# Mutating a nanobody against a KTSC domain

The starting design is a 118-residue nanobody that sits against a helix and neighboring loop of a KTSC domain-containing protein from Planococcaceae. Every structure and binding effect described here comes from prediction rather than measurement.

Target: MKLEHIKEILQTVSFYNTVDITQTFSKEDTDHIIVKSVKNTGVLQMTFIQTGQVVFYQSIDQAAEAVEGNLNSSTLM

Starting nanobody, numbered sequentially along the chain: QVQLQESGGGLVQAGGSLRLSCAASGSTSSILDYGWYRQAPGKEREFVAAIFRYLPPLYADSVKGRFTISRDNAKNTVYLQMNSLKPEDTAVYYCAVRLRYRLGTLYWGQGTQVTVSS

Predicted structure:
Amino acid sequence: MKLEHIKEILQTVSFYNTVDITQTFSKEDTDHIIVKSVKNTGVLQMTFIQTGQVVFYQSIDQAAEAVEGNLNSSTLM
Amino acid sequence: QVQLQESGGGLVQAGGSLRLSCAASGSTSSILDYGWYRQAPGKEREFVAAIFRYLPPLYADSVKGRFTISRDNAKNTVYLQMNSLKPEDTAVYYCAVRLRYRLGTLYWGQGTQVTVSS
Repeated sequence: MKLEHIKEILQTVSFYNTVDITQTFSKEDTDHIIVKSVKNTGVLQMTFIQTGQVVFYQSIDQAAEAVEGNLNSSTLM
Repeated sequence: QVQLQESGGGLVQAGGSLRLSCAASGSTSSILDYGWYRQAPGKEREFVAAIFRYLPPLYADSVKGRFTISRDNAKNTVYLQMNSLKPEDTAVYYCAVRLRYRLGTLYWGQGTQVTVSS
């Protein structure tokens, strides 16, 4: 998935922050990241499923790089 | 730049249906997403539904299961099918768009009145 596509999705989730949006990013039909907006703030809450880590991003660019890095990292297991 | 024309509003009895249309013209390639909003007298404008390129359609909780947003890309037109209408749905309904060059703001249509009688 291209970085520009990821950015557009995250911008949309952040913009529509008065309703509940949950977006899942997947790799090879396996869910890796769950993203939602903190209600009324536009802050992105990201849950990294493999580690259980939850991280908050105020920057769309930083959030998008984290998504891209996670989906493109470690194709070997 | 972009012009939005809403149509399809009117008077309908509770339990009835209406279909709103929003026809876009001008620089329509700049449109990222379409939304429907509504404003009842004395209240603030509230989100109703949105349709996107990369996400499933989004609905306010008050209209889920009753309203459906859809698009016809050949006509640059977005629709709001409103079923099981309630008096609480009475409002002016506005079409709005996010533009690629103006993120963080909405460009609004003129609105169409929907009145649901008991």

The binder's CDR2 lies along the helix: Y54 touches target H5, E8 and I9, R53 forms a salt bridge with E8, and L55 spans T12 and the strand residue Q23. Binder D33, F47, A50, F52 and L58 surround the target's loop residue Y16. From CDR3, R98 and L106 meet target F15.

Each mutant is built on, and compared with, the best design so far, called the reference.

## R to W at position 98

Does R to W at position 98 enhance affinity over the reference?

Prediction: No, it is greatly diminished. Arginine hydrogen-bonds to target T12 and rests against F15. The tryptophan mutant has no reliable pose, possibly because a rigid ring cannot reproduce that flexible, polar reach.

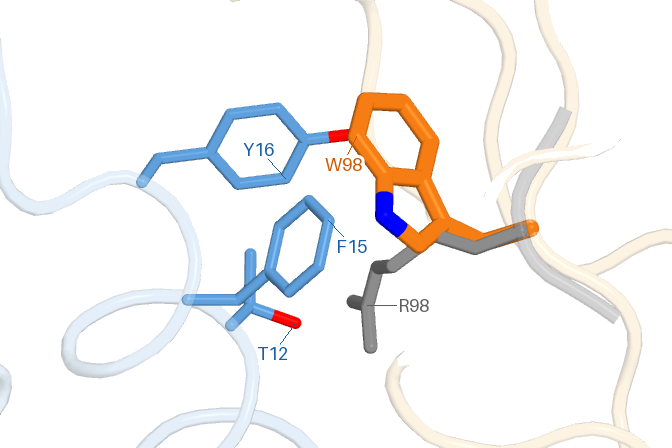
R to W at position 98, overlaid on the reference pose near target T12, F15 and Y16, with the old side chain gray, the new one orange and target residues blue. Throughout, dashed lines are the polar contacts of just the one model drawn; the description keeps to bonds found in a majority of the models.

## L to Q at position 58, R to P at position 98

Do L to Q at position 58 and R to P at position 98 weaken or strengthen the grip?

Prediction: They weaken it. CDR2's L58 lies against target Y16, V19 and I21, a greasy patch that may suit glutamine poorly, while proline cannot donate arginine's hydrogen bond. The pose becomes uncertain, and either mutation could be responsible.

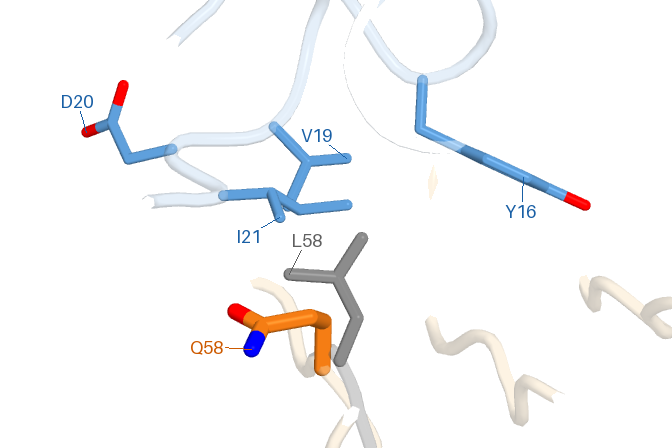
L to Q at position 58, near target Y16, V19, D20 and I21.

## L to F at position 55, G to R at position 104

Before I order L to F at position 55 with G to R at position 104, do they hurt binding?

Prediction: No, they are essentially neutral. Phenylalanine keeps leucine's contacts with target T12 and Q23 and adds V13 and I21. In CDR3, glycine only grazes target F15, whereas arginine meets Q11. However, binder R53 and Y54 both lose target E8, so gains and losses may cancel.

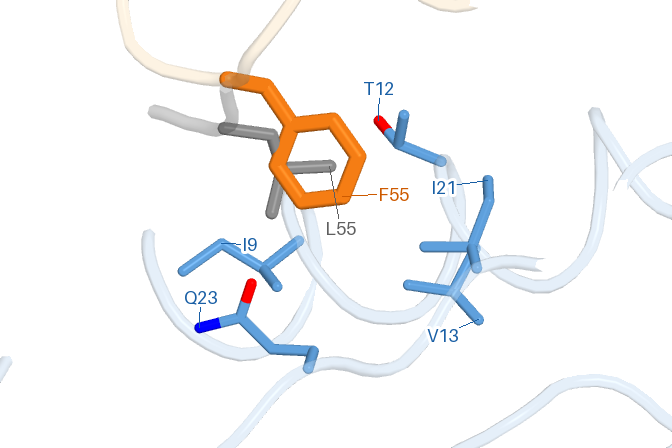
L to F at position 55, near target I9, T12, V13, I21 and Q23.

## L to Y at position 55, R to M at position 98

What is the expected outcome of L to Y at position 55 with R to M at position 98?

Prediction: Binding is likely impaired. Tyrosine brings bulk and a hydroxyl to leucine's place beside target T12 and Q23. Methionine has much of arginine's length but no polar tip for T12. With no dependable pose, their effects cannot be separated.

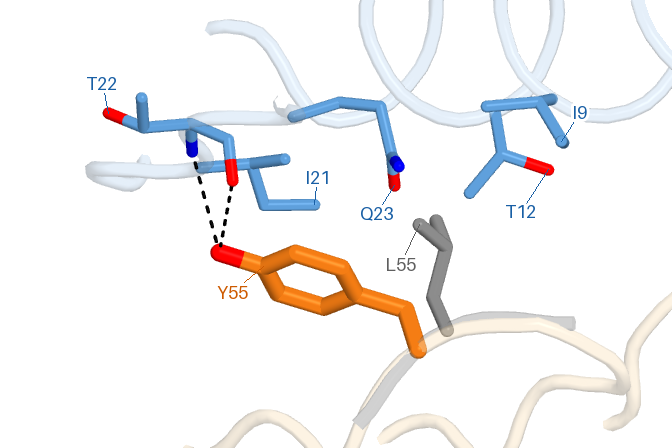
L to Y at position 55, near target I9, T12, I21, T22 and Q23.

## D to R at position 33, F to Y at position 52

Do D to R at position 33 and F to Y at position 52 make the nanobody bind better?

Prediction: No, it binds much worse. CDR1's D33 hydrogen-bonds to target Y16, and CDR2's F52 presses on T12 and Y16. Both replacements are larger and may crowd that tyrosine, although the mutant cannot be placed well enough to tell.

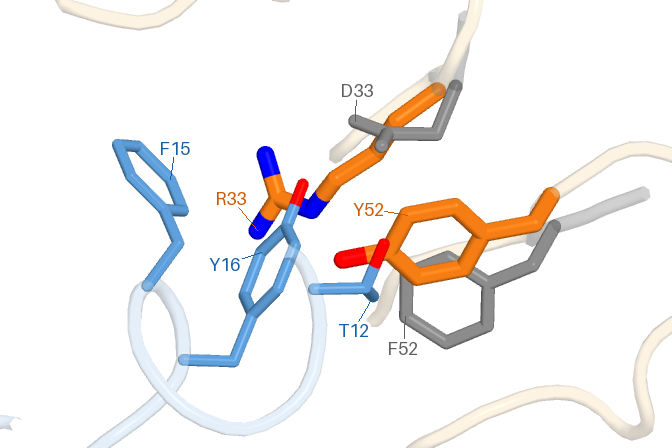
D to R at position 33 and F to Y at position 52, overlaid on the reference pose near target T12, F15 and Y16.

## R to V at position 98

Does R to V at position 98 show enhanced affinity?

Prediction: No, it is diminished, and the pose is unclear. Valine is short and cannot make arginine's hydrogen bond to target T12. Since tryptophan also fares poorly, excess bulk alone seems an unlikely explanation for this position's sensitivity.

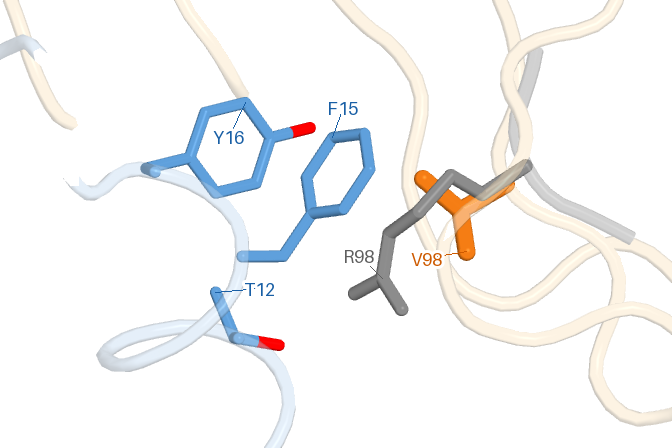
R to V at position 98, near target T12, F15 and Y16.

## L to V at position 58

Does L to V at position 58 loosen or tighten the grip?

Prediction: It tightens it, and this mutant becomes the reference. Valine keeps target I21 but gives up Y16 and V19, while binder F52 newly reaches I21. A smaller hydrophobic side chain may let CDR2 settle more comfortably against the target loop.

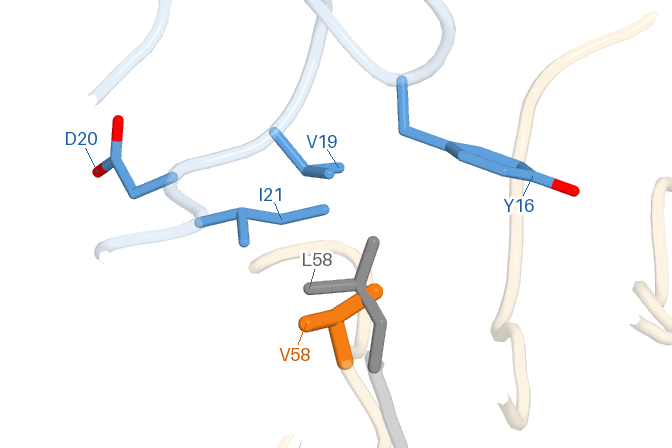
L to V at position 58, near target Y16, V19, D20 and I21.

## D to S at position 33

Would ordering D to S at position 33 cost me any binding?

Prediction: No, it is essentially neutral, so the reference stands. Serine hydrogen-bonds and packs against target Y16 as aspartate does, suggesting that the negative charge is dispensable. Elsewhere, a salt bridge that the reference makes between binder R100 and target E8 disappears.

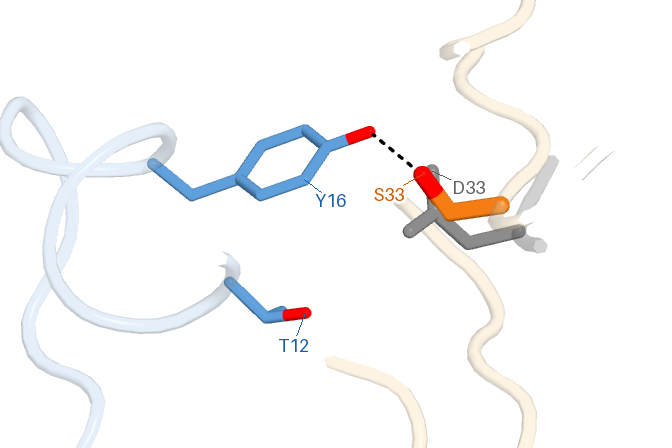
D to S at position 33, near target T12 and Y16.

## Y to T at position 54, R to L at position 98

What should I expect from Y to T at position 54 with R to L at position 98?

Prediction: Binding is likely impaired, and no trustworthy pose emerges. Threonine offers less surface than tyrosine to target E8 and I9, and leucine cannot hydrogen-bond to T12. Changing position 98 may be enough to explain the loss, so threonine's own effect remains unknown.

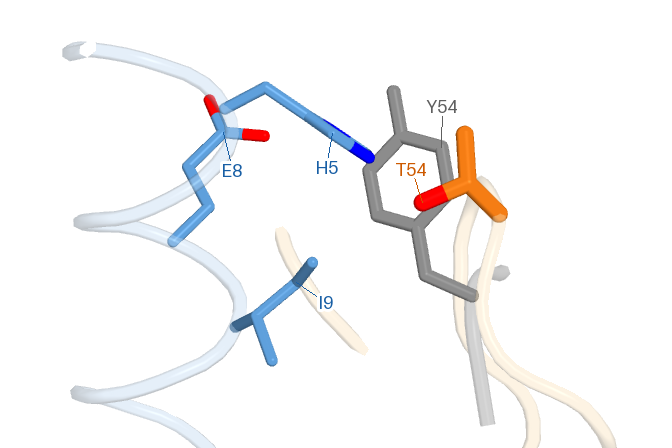
Y to T at position 54, near target H5, E8 and I9.

## Y to L at position 54

Does Y to L at position 54 improve binding?

Prediction: Yes, binding goes up, giving a new reference. Leucine retains target E8 and I9 and adds H5, which tyrosine no longer touches in the preceding reference. A compact aliphatic group may fit this helix face better, even though binder R100 loses its salt bridge to E8.

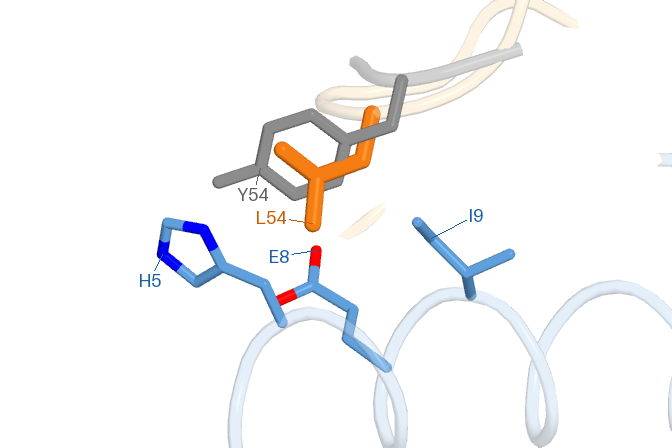
Y to L at position 54, near target H5, E8 and I9.

## F to P at position 52, L to I at position 55

Do F to P at position 52 and L to I at position 55 enhance affinity?

Prediction: Yes, it is enhanced, and both are carried forward. Proline keeps target T12 but releases Y16. Isoleucine holds leucine's current partners, target I9, T12 and Q23, and adds I21. A stiffer CDR2 or snugger hydrophobic packing could be responsible, but neither mutation is tested alone.

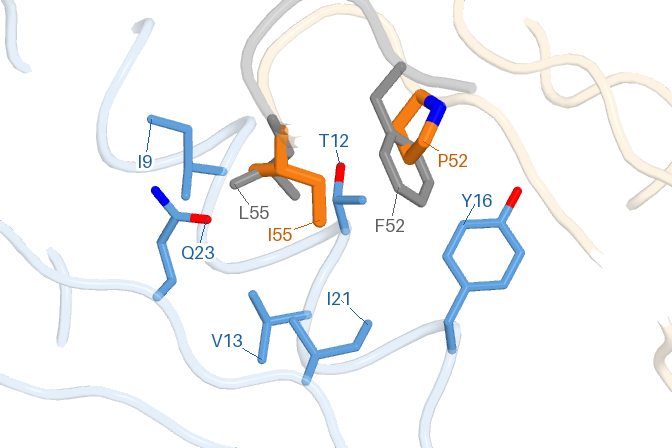
F to P at position 52 and L to I at position 55, near target I9, T12, V13, Y16, I21 and Q23.

## R to F at position 98

Does R to F at position 98 weaken or strengthen the hold?

Prediction: It weakens it. Phenylalanine still lies against target F15, but the hydrogen bond to T12 is gone. This supports the inference that nonpolar packing cannot substitute for arginine's polar tip.

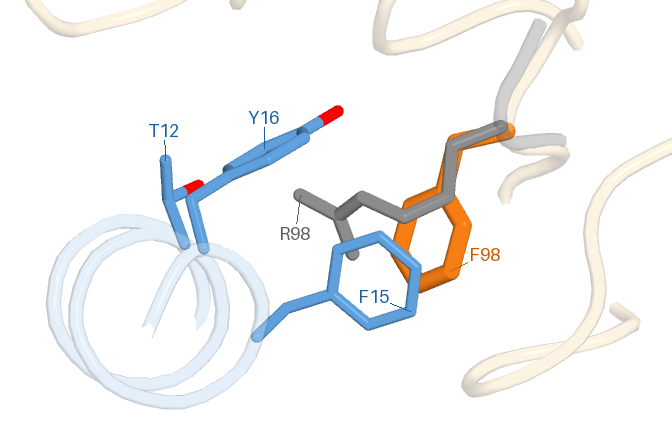
R to F at position 98, near target T12, F15 and Y16.

## D to S at position 33, L to P at position 103

Before I order D to S at position 33 with L to P at position 103, does binding suffer?

Prediction: No, the pair helps and joins the reference. Serine preserves the hydrogen bond to target Y16, proline in CDR3 touches Q11 as leucine does, and binder R98 gains contact with Y16. Proline may steady the loop, but serine's earlier neutral result comes from a different background, so the credit is unresolved.

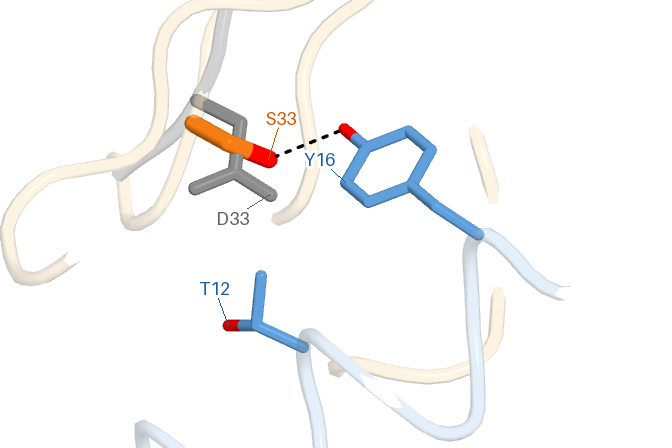
D to S at position 33, near target T12 and Y16.

## I to K at position 55, R to P at position 98

What outcome is expected for I to K at position 55 with R to P at position 98?

Prediction: Binding is likely to be severely impaired, with no convincing pose. Lysine puts a charge where isoleucine nestles among target I9, T12, I21 and Q23. Proline removes the arginine that engages T12, F15 and Y16. Both could contribute.

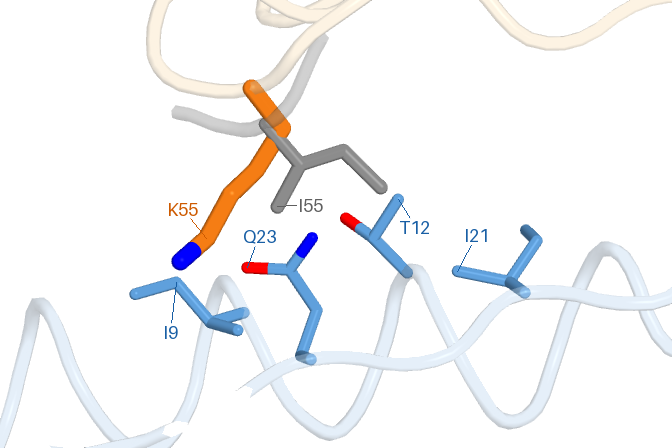
I to K at position 55, overlaid on the reference pose near target I9, T12, I21 and Q23.

## Y to F at position 34, G to R at position 104

Do Y to F at position 34 and G to R at position 104 give better binding?

Prediction: No, it stays about the same, and neither is kept. Before and after, CDR1 position 34 only brushes target Y16, and position 104 only skims F15. Such marginal contacts probably leave little to gain or lose.

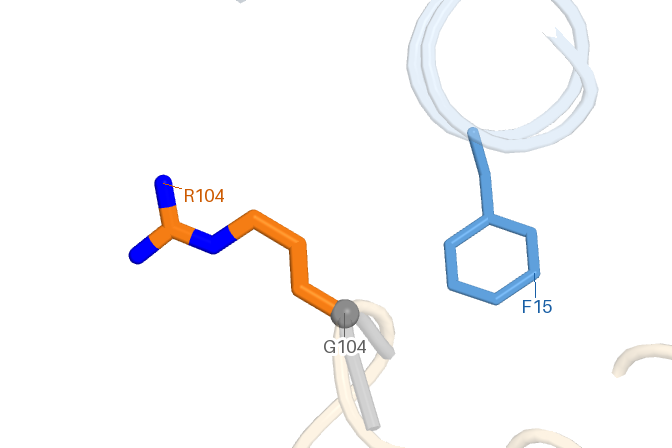
G to R at position 104, near target F15.

## L to H at position 32

Does L to H at position 32 enhance affinity?

Prediction: No, it is sharply diminished. Leucine and histidine at this CDR1 position both rest against target E8, so the contacts do not explain the drop.

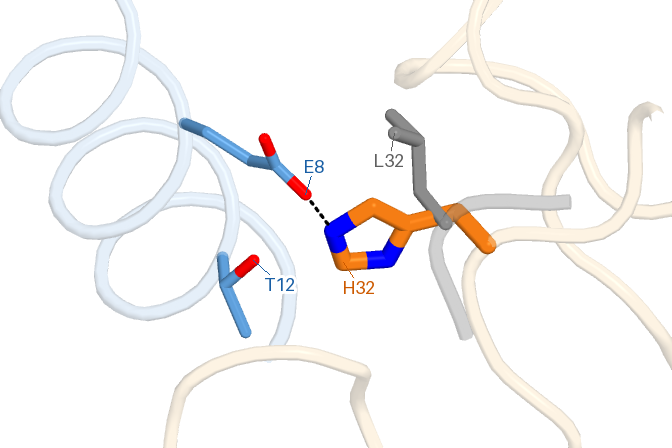
L to H at position 32, near target E8 and T12.

## The resulting design

The best design carries S33, P52, L54, I55, V58 and P103. It is predicted to bind far better than the start, with a confidently modelled interface.

Final nanobody: QVQLQESGGGLVQAGGSLRLSCAASGSTSSILSYGWYRQAPGKEREFVAAIPRLIPPVYADSVKGRFTISRDNAKNTVYLQMNSLKPEDTAVYYCAVRLRYRPGTLYWGQGTQVTVSS

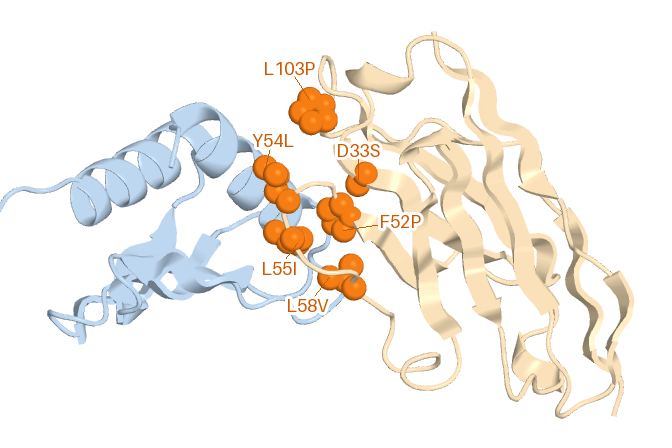
The final complex, with the target pale blue, the binder pale orange and side chains that differ from the start as orange spheres.

## What does this target want from a binder?

The predictions favor compact hydrophobic side chains in CDR2: L54 against target H5, E8 and I9, V58 against I21, and the pairing of P52 and I55 over T12, with isoleucine extending to I9, I21 and Q23.

They also favor arginine at position 98, hydrogen-bonded to target T12 and lying against F15 and Y16, and a small hydrogen-bonding residue at position 33 for Y16. Binder F47 and A50 complete the surroundings of that tyrosine, R53 pairs with target E8, and P103 and L106 cover Q11 and F15.

The clearest changes to avoid are replacing R98, which lowers predicted binding in every mutant tried, and putting histidine in place of L32. Lysine at position 55, glutamine at position 58 and larger residues at positions 33 and 52 are also suspect, though each appears only alongside another mutation.